# Mutating an antibody Fv against the UPF0235 protein GOHSU_12_00540

The target is GOHSU_12_00540, a UPF0235 protein from Actinomycetes. The antibody Fv is modelled against several of its strands and the adjoining loops. All structures and binding effects here come from computation, not measurement.

Target sequence: MAAAPQQIAVTVKPNSKKGPLVQTGPDGALTVYVREPATEGKANKAVGVLLAEHFGVPKSAVVLVGGATSRLKRFRIR

Starting Fv: VH: QVQLQQPGAELVKPGASVKLSCKASGYTFTSFFMHWVKQRPGHGLEWIGEIYPASGLANYNEKIQKKATLTADKSSSTAFMQLSSLTSEDSAVYYCARWRNGSGLDVWGAGTTVTVSS VL: DILLTQSPAILSVSPGERVSFSCRASQSIEEYLHWYQQRTNGSPRLLIKYASTLESGIPSRFSGSGSGTDFTLSINSVESEDIANYYCQQDFSLPFTFGSGTKLEIK

Predicted starting complex, target first:
């Protein structure tokens, strides 16, 4: 499991047949694919769960801190 | 040496648009957020938004009338902010600044002074 | 939005004196508070990151303290080059916000 950063920005692809998937790019950037729709809250919750699994932390440790309506989402990890 | 280069001044007419540039050097442009900050005399510092150059995706300050469109050109290591439908309230100094996790806004450009005048 | 309230608006001190700048957040921002210096005709310069960590290259006379809602920037012996405006800023959540600033004057 990768070490959890204090904050992370991710690109989110909702409504994706690839999901659930966390893809790490060449520079360490994360793209997160979820099957859930882009409607507010559903994709965000799914992304949070997937990031918690990816970093090996409790779901409550992953908090959305920006980009609620954007594909560029910022999370704090405690 | 990490640097963000901005043109010093832009003079524009009301209702027009302007595209401000911020050329990064001395670091991997695509690995860090670029932020934009507005400073009007008497109004302090106001956060406009951020862009992640690797993805080209941006977040904006939702509490402000959206005036800005943020883009990035990876090949030239340059971030851009286009300001549209300019009024006198848009006359300000506009800074670009690099944000780094663990360090905040650690490198700032010198700012571009935009003057909106007929 | 997280409001940052800086006080006082102006500090006037003599060279060599200790000075403290106050920043209060409208809600807890933990340690996600940064301090910047802006000299006349200059751009902001990061001084203190995450409430208390001195940025590389910043003189050791600068220090920061606090967490949660109450934060303090201090200069333990003010020098003439410290004439500037000082701003606090939070990156706890979007949108990022700045305090209104405190101007330091040397008399």
């Amino acid at each position: 499991m990768a070490a959890a950063p204090q904050q992370i920005a991710v690109t989110v692809k909702p409504n994706s047949k690839k999901g659930p998937l966390v893809q790490t790019g060449p520079d360490g950037a994360l793209t997160v694919y979820v099957r859930e729709p882009a409607t507010e809250g559903k994709a965000n919750k799914a992304v949070g769960v997937l990031l918690a699994e990816h970093f090996g932390v409790p779901k409550s440790a992953v908090v959305l801190v920006g980009g609620a309506t954007s594909r560029l989402k910022r999370f704090r990890i405690r | 040496q990490v640097q963000l280069q901005q043109p010093g001044a832009e003079l524009v007419k009301p209702g027009a648009s302007v595209k401000l540039s911020c050329k990064a050097s001395g670091y991997t442009f695509t690995s860090f957020f670029m932020h934009w900050v507005k400073q009007r005399p008497g109004h302090g510092l106001e956060w406009i938004g951020e862009i992640y150059p690797a993805s080209g995706l941006a977040n904006y300050n939702e509490k402000i009338q959206k005036k800005a469109t943020l883009t990035a050109d990876k090949s030239s290591s340059t971030a851009f902010m286009q300001l549209s439908s300019l009024t006198s309230e848009d006359s300000a100094v506009y800074y670009c600044a690099r944000w780094r996790n663990g360090s905040g806004l650690d490198v700032w450009g010198a700012g571009t002074t935009v003057t909106v005048s007929s | 939005d997280i409001l940052l309230t800086q006080s006082p608006a102006i500090l006037s001190v003599s060279p060599g004196e200790r000075v403290s700048f106050s920043c209060r957040a409208s809600q807890s921002i933990e340690e996600y508070l940064h301090w910047y210096q802006q000299r006349t005709n200059g751009s902001p310069r990061l001084l203190i990151k995450y409430a208390s960590t001195l940025e590389s290259g910043i003189p050791s006379r600068f220090s920061g303290s606090g967490s949660g809602t109450d934060f303090t920037l201090s200069i333990n012996s003010v020098e003439s080059e410290d004439i500037a405006n000082y701003y606090c800023q939070q990156d706890f959540s979007l949108p990022f916000t700045f305090g209104s600033g405190t101007k330091l004057e040397i008399k």

The site includes target Pro5 to Thr11, the turn around Asp27, and much of Val65 to Arg78. Numbering is sequential along each chain, and antibody residues are marked heavy or light. Each variant is compared with its parent sequence, the best design up to that point.

## Light Tyr32 to Phe

Light Tyr32, in CDR-L1, hydrogen-bonds to target Gln6 and rests against Gln6 and Arg76. Mutating it to Phe seems to hurt predicted binding. The ring lies against target Pro5, Gln6, Gln7 and Arg76, but this packing apparently cannot replace the hydroxyl's bond.

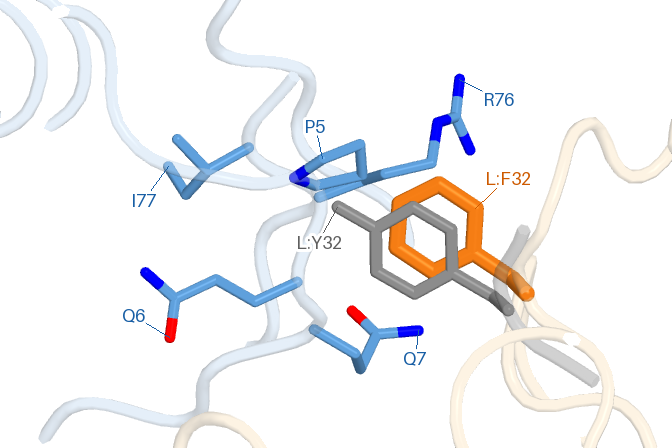
Light Tyr32 (gray, overlaid on the new pose) to Phe (orange), with target Pro5, Gln6, Gln7 and Arg76 in blue. The close-ups each come from a single predicted structure, whose polar contacts are dashed; the text counts only contacts that most of the models share.

## Heavy Glu50 to Ser and light Phe92 to Asp

Heavy Glu50, in CDR-H2, forms a salt bridge with target Arg74. Light Phe92, in CDR-L3, meets target Arg76 through packing and a backbone hydrogen bond. Should both mutations be made, recognition is predicted to deteriorate sharply. No reliable pose emerges, so the likely losses of charge pairing and aromatic packing cannot be separated.

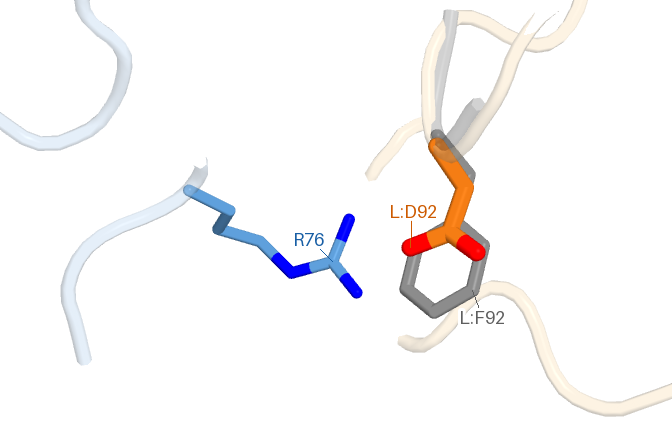
Light Phe92 to Asp, overlaid on the parent pose beside target Arg76.

## Heavy Glu50 to Gln

Here heavy Glu50, the partner of target Arg74, keeps its shape but loses its charge. By the model's reckoning, this variant is a far weaker binder than the parent sequence. It cannot be placed with confidence, which suggests that Arg74 needs a carboxylate opposite it.

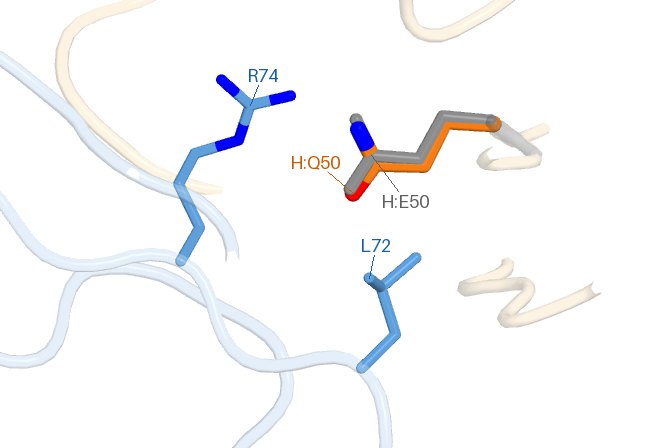
Heavy Glu50 to Gln, overlaid on the parent pose near target Leu72 and Arg74.

## Heavy Asn59 to Asp

Heavy Asn59, in CDR-H2, hydrogen-bonds to target Ser70 and the backbone of Leu72, and also leans on that leucine. Asp leaves the modelled hold much looser, with no dependable pose. Unlike the amide, a carboxylate cannot donate a hydrogen bond, and its charge may sit badly near backbone oxygens.

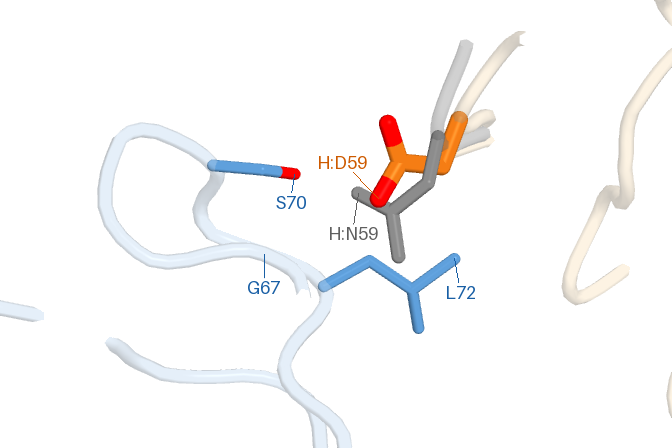
Heavy Asn59 to Asp, with target Gly67, Ser70 and Leu72.

## Heavy Ala58 to Val and heavy Trp99 to Asn

Heavy Ala58 only grazes target Ser70 and Leu72, while heavy Trp99, in CDR-H3, lies against target Gln7 and Arg74. The pair seems to hurt predicted binding badly, and the placement becomes uncertain. Asn may be too short to reach the target, or Val may disturb CDR-H2.

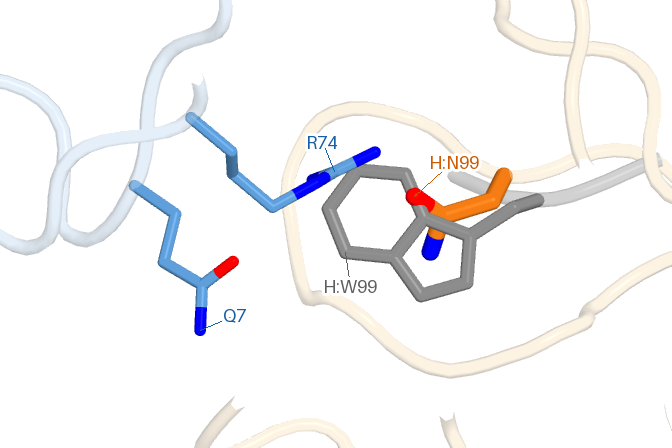
Heavy Trp99 to Asn, with target Gln7 and Arg74.

## Heavy Ala54 to Ser

Heavy Ala54, in CDR-H2, scarcely reaches target Asp27. With Ser there, recognition is expected to continue essentially unaltered, and the parent sequence stays. The new hydroxyl bonds to Asp27, perhaps gaining only what it gives up with water.

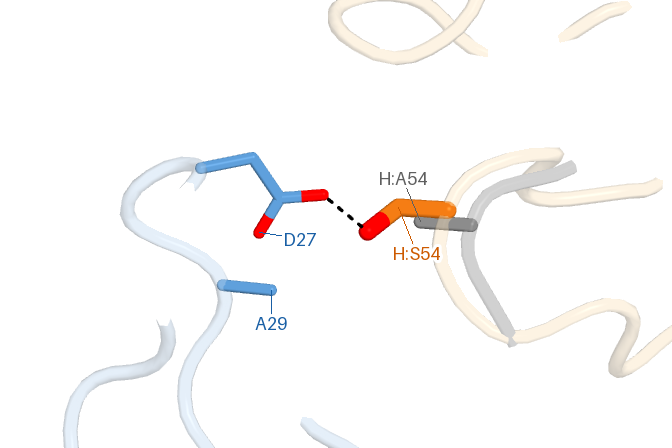
Heavy Ala54 to Ser, with target Asp27 and Ala29.

## Heavy Trp99 to Gln

This mutation replaces the indole lying on target Gln7 and Arg74 with a flexible amide. The model rates the variant about as good a binder as the parent sequence, which is retained. Gln hydrogen-bonds to Arg74, while heavy Glu62 loses its bond to target Thr69. A polar contact can apparently stand in for the ring.

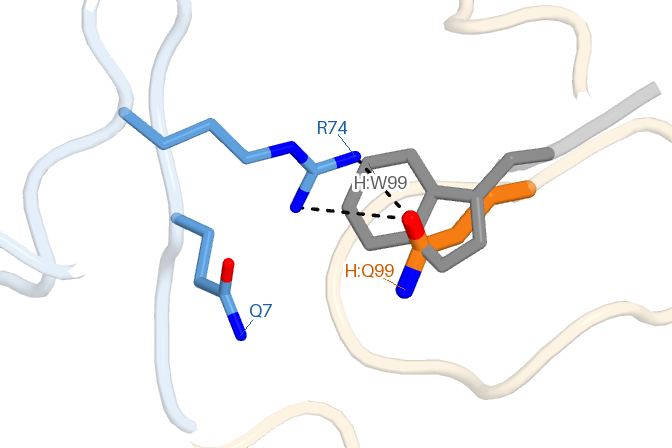
Heavy Trp99 to Gln, with target Gln7 and Arg74.

## Light Leu94 to Arg

Light Leu94, in CDR-L3, pairs backbone to backbone with target Val65 and covers Gly66. Arg leaves the predicted hold far looser. There is no trustworthy pose to inspect, but a long cation close to target Arg74 is plausibly repelled.

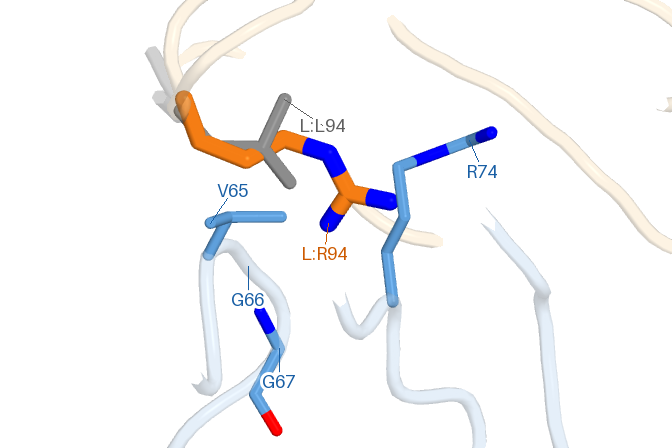
Light Leu94 to Arg, with target Val65, Gly66, Gly67 and Arg74.

## Light Tyr32 to Phe and light Asp91 to Ser

Light Tyr32 bonds to target Gln6, and light Asp91, in CDR-L3, bonds through its backbone to target Gln7. Together the mutations seem to hurt computed binding. Ser preserves the backbone bond, but the Gln6 bond disappears and contacts elsewhere rearrange. The missing tyrosine hydroxyl could again account for the decline.

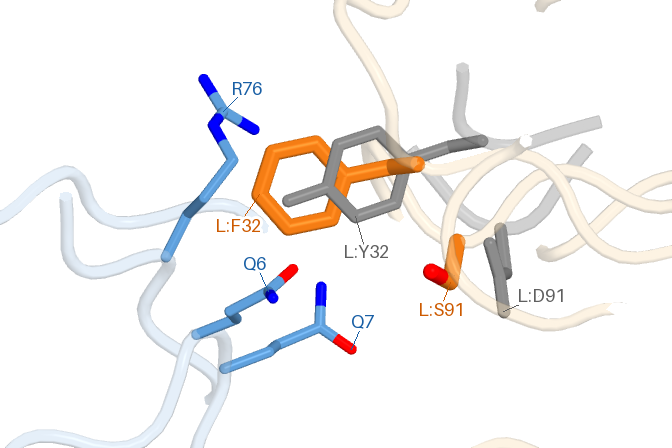
Light Tyr32 to Phe and Asp91 to Ser, with target Gln6, Gln7 and Arg76.

## Heavy Leu57 to Phe and light Ser93 to Thr

Heavy Leu57, in CDR-H2, sits against target Thr11, Arg71 and Leu72, and light Ser93 brushes target Val65. Should both change, predicted recognition stays about the same, so neither is kept. Phe retains only Leu72, and Thr finds no stable contact. The pose shifts: heavy Asn59 disengages while heavy Thr28 and Phe32 reach target Asp27, possibly an even trade.

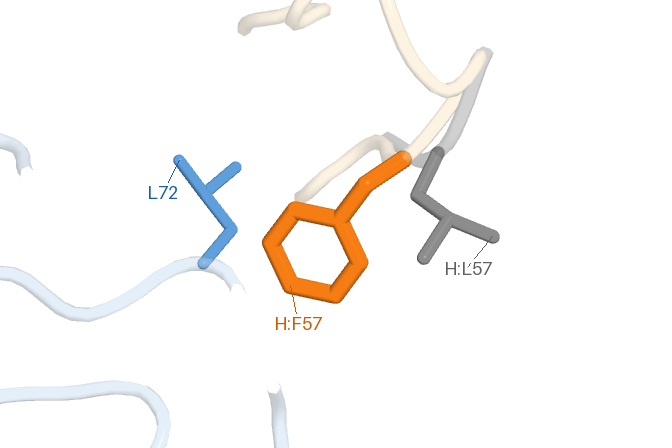
Heavy Leu57 to Phe beside target Leu72, with the parent overlaid on the new pose.

## Heavy Ser31 to Asp

Heavy Ser31, in CDR-H1, makes only glancing contact with target Asp27. By the model's reckoning, the Asp variant is a stronger binder, and it becomes the parent sequence. Asp settles against target Pro26, heavy Phe32 meets target Asp27, and heavy Asn101 hydrogen-bonds to that same residue. Closer engagement of this loop probably outweighs contacts lost by heavy Phe33, Leu57 and Glu62.

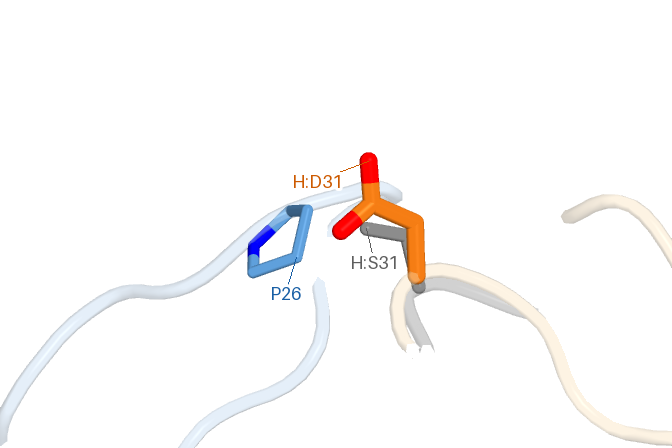
Heavy Ser31 to Asp beside target Pro26, with the parent overlaid on the new pose.

## Heavy Ser55 to Pro and light Glu31 to Gly

Heavy Ser55, in CDR-H2, just reaches target Thr11, and light Glu31, in CDR-L1, skims target Pro5. The two mutations leave the modelled hold tighter, and both are carried forward. Pro rests on Thr11, Gly makes no lasting contact, and neighbouring light Tyr32 gains a bond to the target Gln6 backbone. Either added packing or a freer CDR-L1 could be responsible.

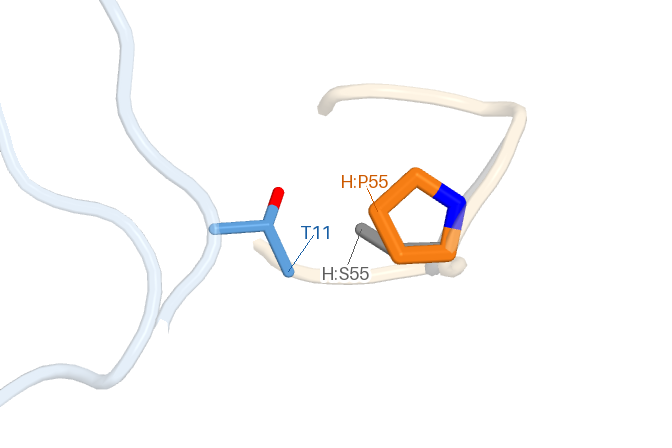
Heavy Ser55 to Pro, with target Thr11.

## Heavy Arg100 to Ser and light Leu94 to Asn

Heavy Arg100, in CDR-H3, lies at the fringe of target Asp27. Light Leu94 bonds to target Val65 and now touches both Gly66 and Arg74. This pair seems to hurt predicted binding severely, giving no convincing pose. Losing the leucine's nonpolar surface would fit the earlier Arg result, but either mutation may contribute.

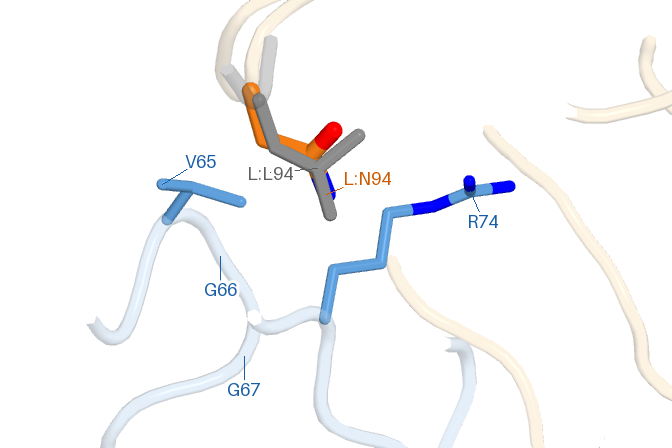
Light Leu94 to Asn, overlaid on the parent pose by target Val65, Gly66, Gly67 and Arg74.

## Heavy Arg100 to Pro

Now heavy Arg100, hardly in contact with target Asp27, changes alone. With Pro in place, recognition is expected to deteriorate greatly. The model settles on no pose, perhaps because proline distorts the backbone between heavy Trp99 and Asn101, which both contact the target.

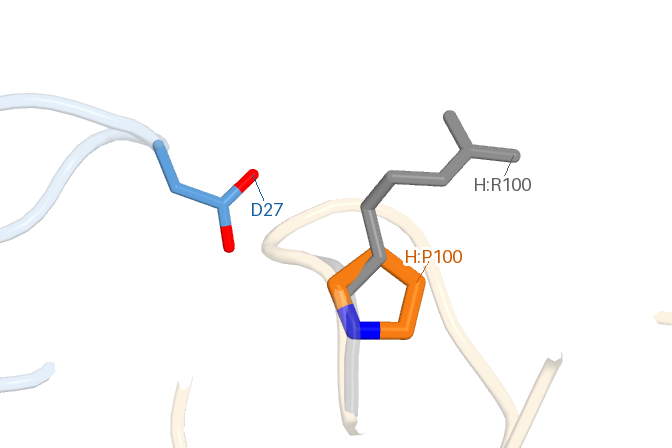
Heavy Arg100 to Pro, overlaid on the parent pose near target Asp27.

## Heavy Pro55 to Trp

Heavy Pro55 rests on target Thr11. The model reckons the Trp variant a weaker binder than the parent sequence. The indole spreads over target Ala9, Val10, Thr11, Ala29, Leu30 and Leu72, but heavy Asn101 and light Tyr32 lose their bonds to the backbones of target Asp27 and Gln6, respectively. Its bulk may lever the Fv out of position.

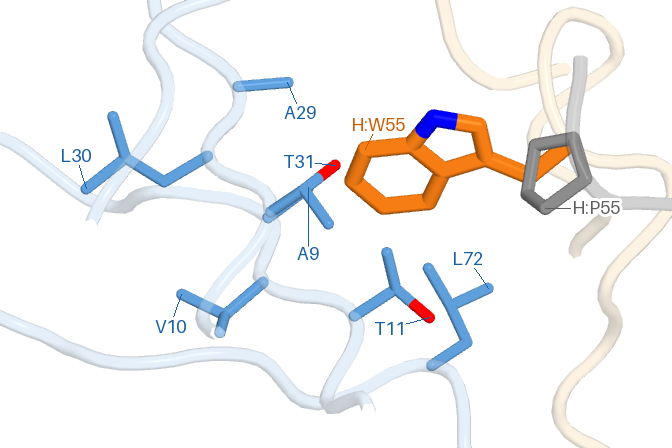
Heavy Pro55 to Trp, with target Ala9 to Thr11, Ala29 to Thr31, and Leu72.

## Heavy Arg100 to His

Heavy Arg100, still marginal to target Asp27, becomes a shorter, largely neutral residue. His leaves the predicted hold looser. It hydrogen-bonds to Asp27, and light Phe96 reaches target Arg74, so the contacts do not explain the loss. Arg may instead support the shape of CDR-H3.

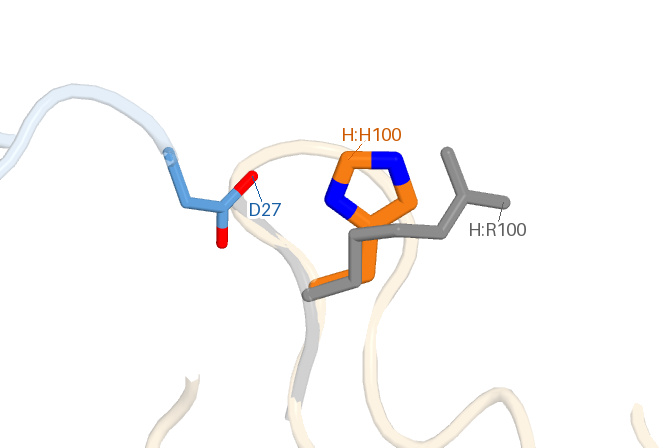
Heavy Arg100 to His, with target Asp27.

## Heavy Phe33 to Ile

Heavy Phe33, in CDR-H1, lies against target Ala9 and Leu72 in the parent sequence. Ile seems to help predicted binding and is kept. It only grazes target Ala9 and Arg74, but heavy His35 now hydrogen-bonds to Arg74. Heavy Glu50 takes over packing against target Leu72 from heavy Asn59, and light Tyr50 meets target Pro5. Removing the ring probably lets its neighbours approach.

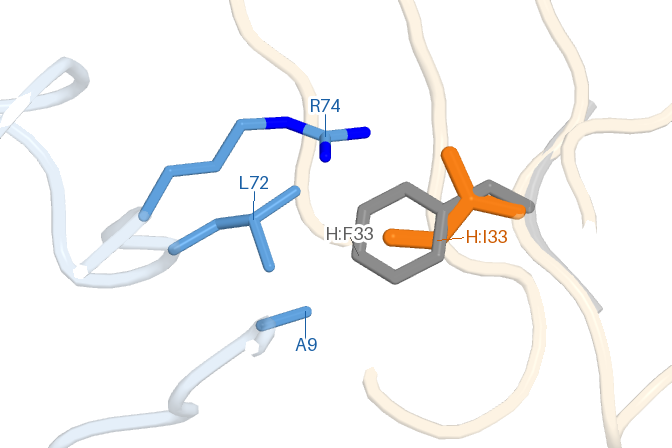
Heavy Phe33 to Ile, with target Ala9, Leu72 and Arg74.

## The final design and what the target wants

The best design carries heavy Ser31 to Asp, Phe33 to Ile and Ser55 to Pro, with light Glu31 to Gly. It is predicted to bind far better than the starting Fv, through a confidently modelled interface.

Final Fv: VH: QVQLQQPGAELVKPGASVKLSCKASGYTFTDFIMHWVKQRPGHGLEWIGEIYPAPGLANYNEKIQKKATLTADKSSSTAFMQLSSLTSEDSAVYYCARWRNGSGLDVWGAGTTVTVSS VL: DILLTQSPAILSVSPGERVSFSCRASQSIEGYLHWYQQRTNGSPRLLIKYASTLESGIPSRFSGSGSGTDFTLSINSVESEDIANYYCQQDFSLPFTFGSGTKLEIK

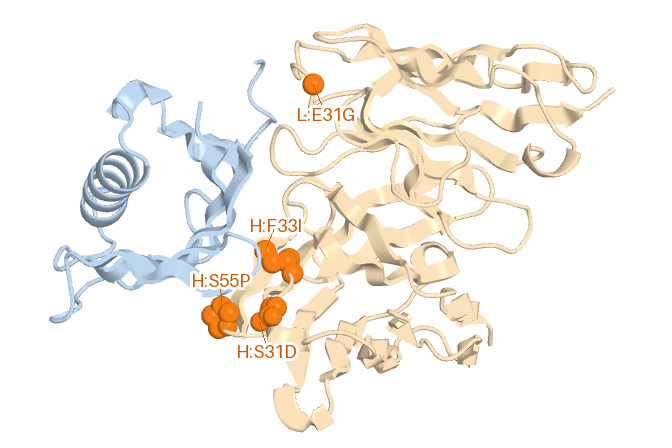
The final complex, with the target pale blue, the Fv pale orange and the mutated side chains as orange spheres.

The predictions favor a binder organized around target Arg74, with a carboxylate at heavy 50, a hydrogen bond from heavy His35, and Trp or Gln at heavy 99. Nearby, they prefer neutral Asn at heavy 59 and nonpolar Leu at light 94, whose backbone pairs with target Val65. Light Tyr32 is best left with its hydroxyl for target Gln6, its ring joining light Phe92 against target Arg76. Heavy Asp31, Phe32 and Asn101 engage the target loop at Pro26 and Asp27.

Moderate size is favored at heavy 33 and 55, where Ile outperforms Phe and Pro outperforms Trp. The predictions argue against neutralizing heavy Glu50, putting Asp at heavy 59 or Arg at light 94, and replacing heavy Arg100, however little it appears to touch. Nor do they reliably reward an extra contact, particularly when it costs established hydrogen bonds to the target backbone.